Side-chain changes in a nanobody against a PadR family transcriptional regulator

A tryptophan on a strand of the target, a PadR family transcriptional regulator, was the most distinctive residue of the site, which also took in neighbouring loops and helices. The binder was a 125-residue nanobody, numbered sequentially along its chain. Every structure and binding outcome below came from prediction, and nothing was measured.

Target sequence: MTGKSKKGQAYRYAPAFILLFLSTENMYGAALYNKMQMEIPFCHADGAVVYRTLQDLEEEGSVKSYWDTIAPGPAKKWYQITERGLERLEEYREEIEARKKNLEFFLDSLEKIPGRPFIKK

Starting binder: QVQLQESGGGLVQAGGSLRLSCAASGGIPSISVVGWFRQAPGKEREFVAASNFNLGKTYYADSVRGRFTISRDNAKNTVYLEMNSLKPEDTAVYYCAATKRVTLKYDRPEEYDFWGQGTQVTVSS

In the starting model, binder P29 and S30 in CDR1 rested against target W78, and P29 also contacted target Y66 and D68. In CDR2, binder N54 hydrogen-bonded to target N26 and the backbone of I81, while binder L55 and K57 met target E83. Binder V102 in CDR3 lay against target S23, T24, E25 and I81. Each candidate was built on and compared with the baseline, the best design up to that point.

The G27S form of the binder was predicted to grip the target less tightly. This CDR1 glycine had no steady target contact, and the serine variant could not be placed with confidence, so contacts did not explain the loss.

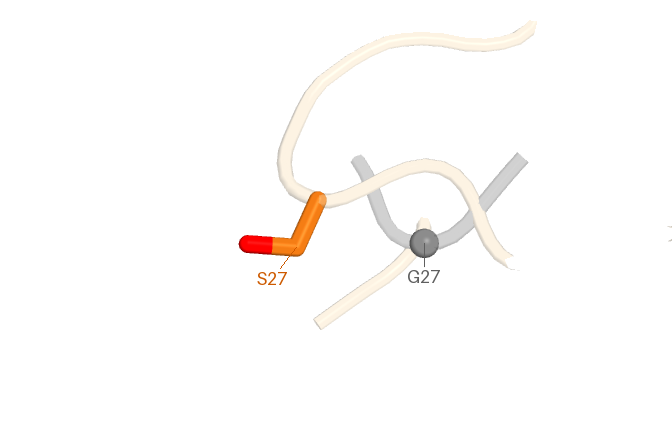
G27S overlaid on the baseline pose, with the old side chain gray and the new one orange; target residues, blue in these close-ups, are too distant to appear. Here and below, any dashes link polar atoms that lie close in one sampled model; the text goes by what most predictions agree on, which may be fewer bonds.

In silico, L55Y lowered affinity. The CDR2 leucine had rested against helical target E83, and the tyrosine variant gave no reliable pose. The larger ring may have fitted poorly beside the helix.

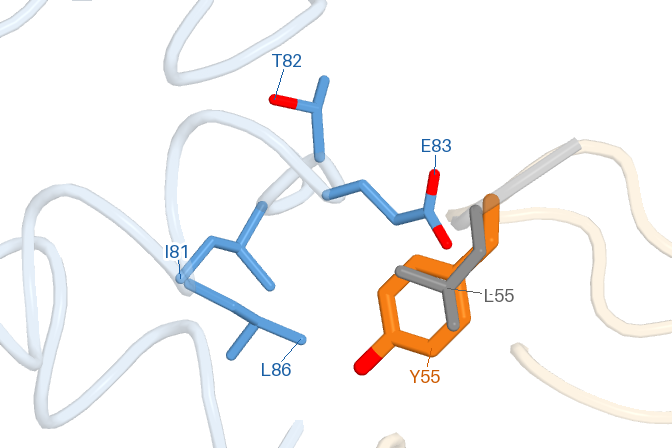
L55Y with target I81, T82, E83 and L86.

N54S+R101Y+V102P was a predicted regression from the baseline. Its binding position was uncertain. Binder R101 had only grazed target T24, but N54 had supplied hydrogen bonds and V102 had paired its backbone with T24. Serine has less reach than asparagine and proline lacks a backbone NH, so either could have disrupted bonding, although neither was tested alone.

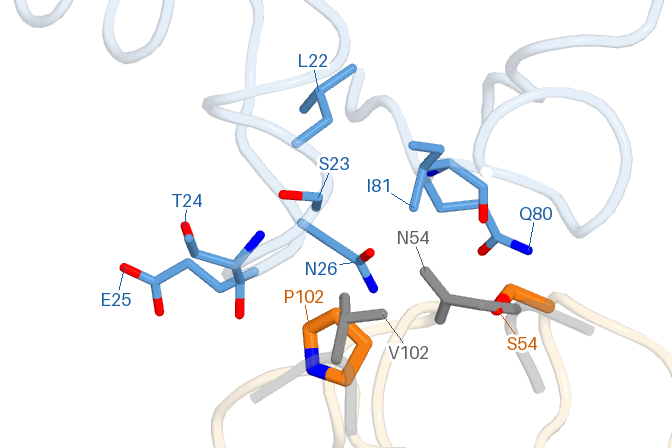
V102P and N54S overlaid on the baseline pose, with target T24, N26 and I81 among the residues drawn.

With F53L introduced, computed affinity held about steady. The CDR2 phenylalanine had made a backbone hydrogen bond to target Q80, which leucine only brushed. Binder N54 and V102 lost contacts with target I81, while binder P29, N54 and L55 gained contacts with target N26, Q80 and L86, respectively. These shifts may have cancelled out, and the baseline was kept.

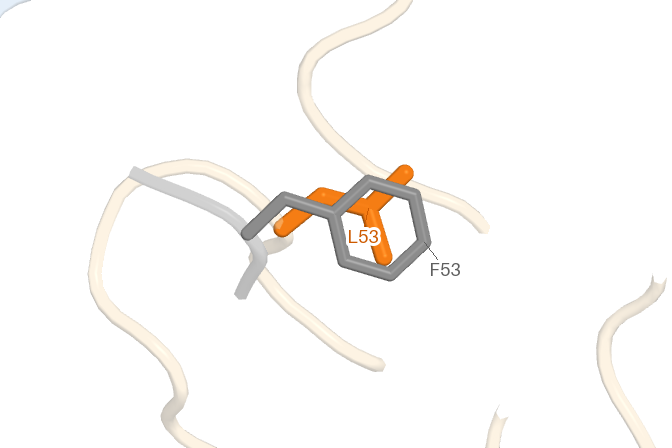
F53L, with no target residue near enough to be drawn.

The P29S+S30V+S32R variant was predicted to bind less tightly and yielded no dependable pose. Binder P29 and S30 had covered target W78, and S32 had lightly touched target N26. Losing proline's rigidity or crowding the loop with arginine may have unsettled CDR1, but the individual effects could not be separated.

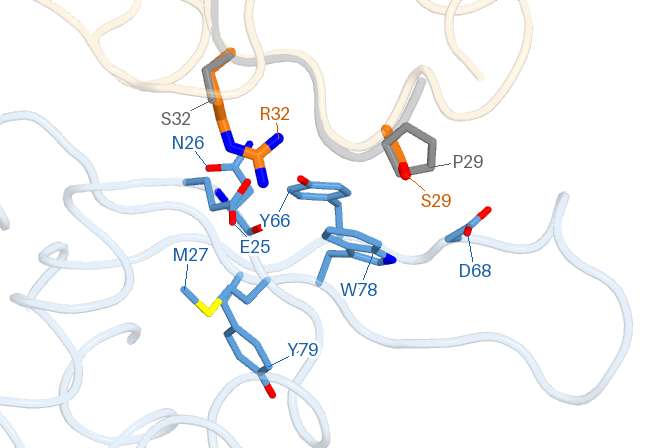
P29S and S32R overlaid on the baseline pose, near target N26, Y66, D68 and W78.

Changed by G56E+K100R+R108E, the binder was expected to bind more strongly, and this became the baseline. In CDR2, E56 formed a salt bridge with target K64, where glycine had made no steady contact. In CDR3, K100 had only skimmed target T24, E25 and N26, whereas R100 made a backbone-to-backbone hydrogen bond with N26. Binder position 108 had no steady contact in either form, and binder F53 lost its bond to target Q80. The charge pair and backbone pairing were plausible sources of the gain, though neither was isolated.

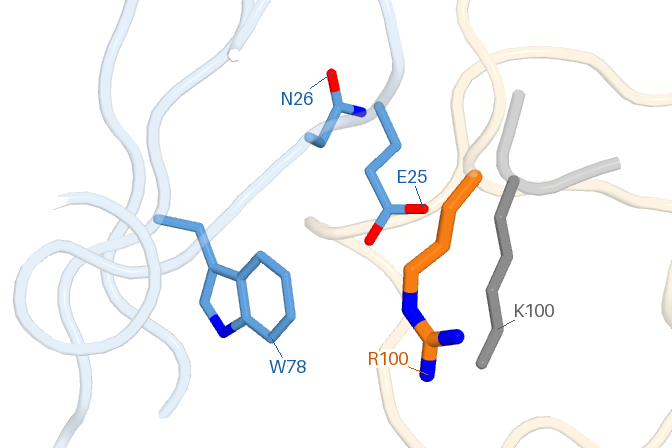
K100R with target E25, N26 and W78.

The I31F form was predicted to grip more tightly and was carried forward. The CDR1 isoleucine had scarcely reached target N26, while phenylalanine made a backbone hydrogen bond to it, and binder R100 now lay against target W78. Because the bond came from the backbone, the ring probably helped indirectly by positioning the loop.

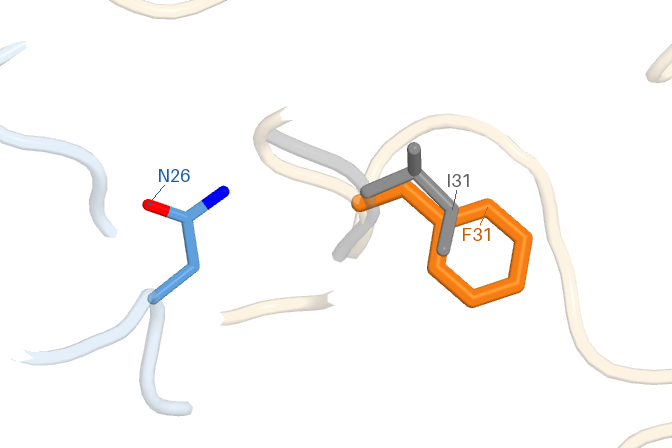
I31F with target N26.

In silico, S30M left affinity essentially unaltered and was not retained. Both residues made a backbone hydrogen bond to target N26 and contacted target W78, so the longer side chain apparently added little. Binder F53 regained its bond to target Q80 without evident benefit.

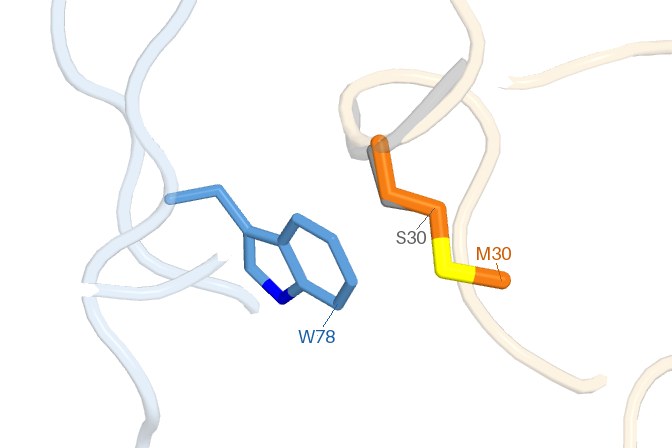
S30M with target W78.

P29Y was a predicted improvement and joined the baseline. By this stage the proline had only marginal contact with target Y66. Tyrosine settled against Y66 and made a backbone hydrogen bond to target Q80, while binder G27 gained a backbone bond to target D68. A broad aromatic face plausibly suited the target tyrosine and drew CDR1 along the strand.

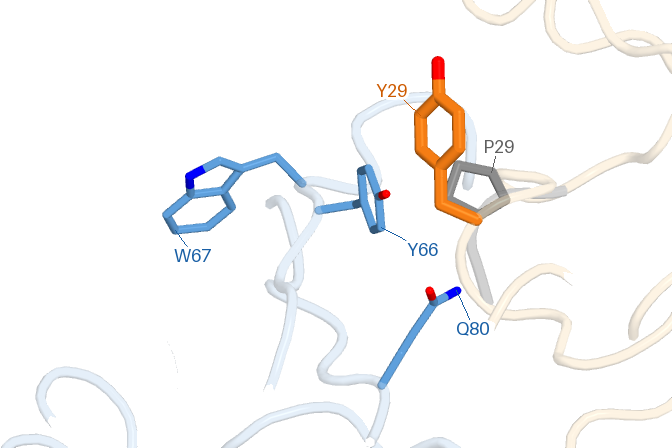
P29Y with target Y66, W67 and Q80.

With F31Q introduced, modelled affinity fell. Glutamine kept the backbone hydrogen bonds that phenylalanine now made to target N26 and Q80, so contacts did not account for the decline. Since isoleucine had also fared worse here, an aromatic ring may have supported the loop better than a branched or polar side chain.

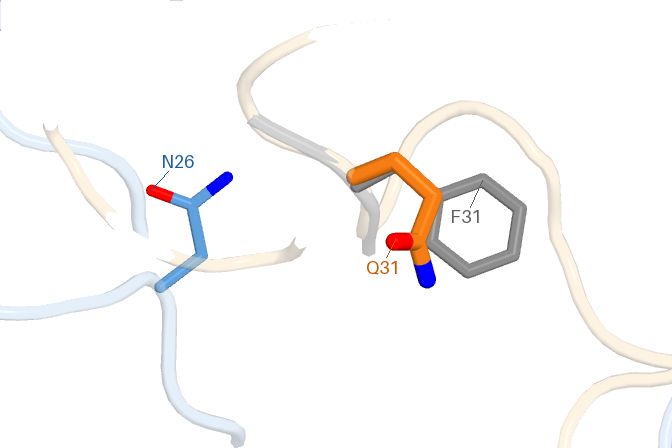
F31Q with target N26.

The G26D+G27Y+R100F variant was predicted to bind less tightly. Binder G26 had grazed target D68, I70 and A71, and aspartate there brought a negative charge close to D68. Binder Y27 lay against target Y66 and D68 but lacked glycine's backbone bond to D68. Binder F100 preserved arginine's contacts with target N26 and W78. Elsewhere, binder S30 gained a hydrogen bond to W78 and F31 lost its bond to target Q80. Charge repulsion and the lost bonds were likely costs, but no single change could be blamed.

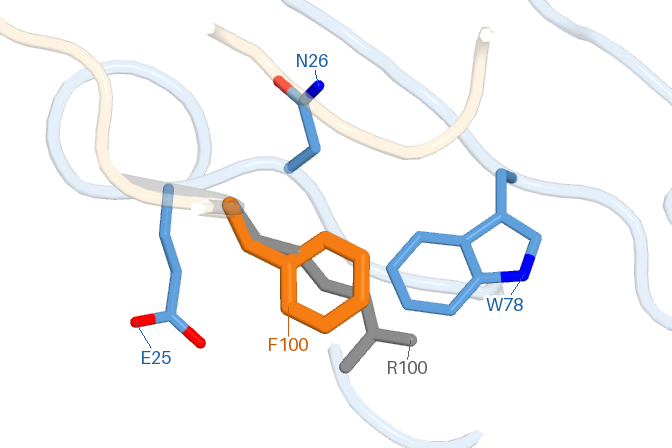
R100F with target E25, N26 and W78.

Changed by S30F+E56D+V102A, the binder was expected to bind far less strongly. Binder D56 kept the salt bridge to target K64, and F30 still contacted target W78 but lacked serine's backbone bond to target N26. Binder A102 only brushed target S23 and I81, giving up valine's snug fit and backbone pairing with target T24. CDR1 also rearranged: Y29 gained contacts with target N26 and W78 and S32 bonded to N26, but the backbone bonds from G27 to target D68 and from Y29 and F31 to target Q80 disappeared. Both the smaller residue at 102 and the shifted loop may have contributed.

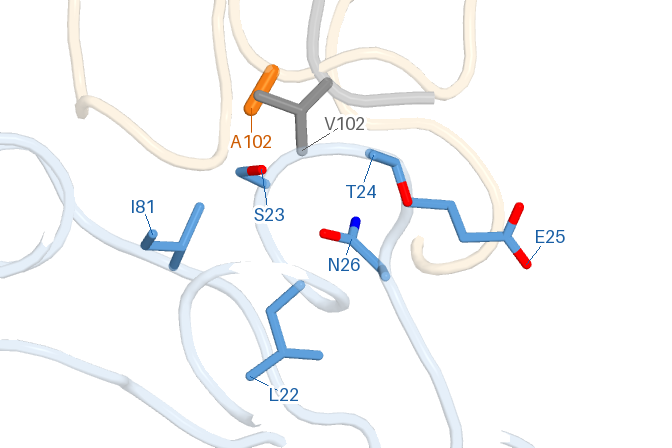
V102A with target S23, T24, E25 and I81 among the residues drawn.

The Y29S form was predicted to grip less tightly. Serine still contacted target Y66, but its backbone did not bond to target Q80, and binder G27 lost its bond to target D68. Both bonds had arrived with tyrosine, supporting the inference that the large ring held CDR1 in register.

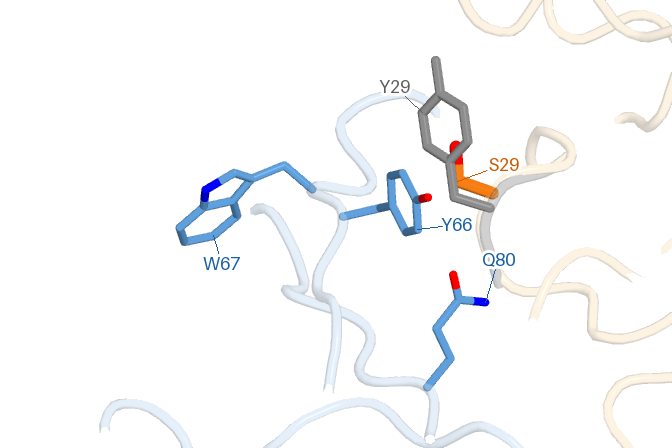
Y29S with target Y66, W67 and Q80.

In silico, V102F did not appreciably alter affinity, and valine was kept. Phenylalanine retained the backbone pairing with target T24 and contact with S23 and T24, while exchanging target E25 and I81 for L86. The patch thus seemed to accept a larger hydrophobic group without rewarding it.

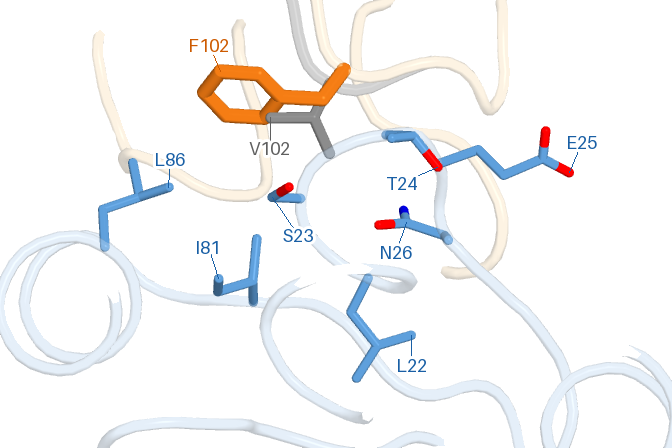
V102F with target S23, T24, I81 and L86 among the residues drawn.

G27S, made on the current baseline, gave no clear predicted change and was not adopted. Serine kept glycine's backbone bond to target D68 and added close contact with that residue. The same change had been unfavorable in the starting binder, suggesting that its effect depended on the rest of the design.

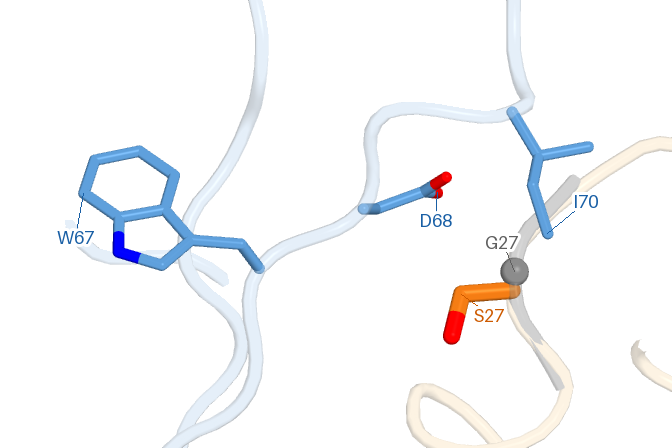
G27S with target W67, D68 and I70.

The best design overall carried P29Y+I31F+G56E+K100R+R108E. It was predicted to bind far better than the starting binder, although its modelled interface was only moderately confident.

Final binder: QVQLQESGGGLVQAGGSLRLSCAASGGIYSFSVVGWFRQAPGKEREFVAASNFNLEKTYYADSVRGRFTISRDNAKNTVYLEMNSLKPEDTAVYYCAATRRVTLKYDEPEEYDFWGQGTQVTVSS

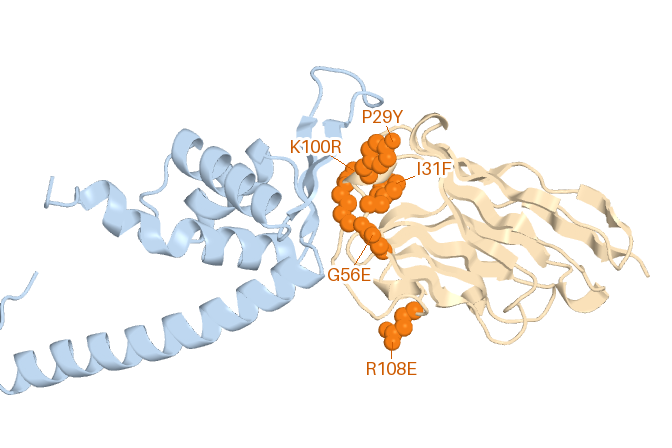
The final complex, with the target pale blue, the binder pale orange and the side chains that differ from the start shown as orange spheres.

Overall, the predictions favored a binder that presented backbone hydrogen-bonding groups to target T24, N26, D68 and Q80 and covered target Y66 and W78. The clearest side-chain preferences were aromatic residues in CDR1, tyrosine at 29 and phenylalanine at 31, each supported by single changes. The preferred CDR2 had asparagine at 54 for target N26 and I81, leucine at 55 against target E83, and an acidic residue at 56 facing target K64, although 54 and 56 were never varied alone. In CDR3, arginine at 100 lay against target W78, and valine or phenylalanine at 102 filled the patch around target S23 and T24. The predictions disfavored serine at binder position 29, glutamine at 31 and tyrosine at 55. More tentatively, from combined changes, they argued against alanine or proline at 102 and a negative charge beside target D68.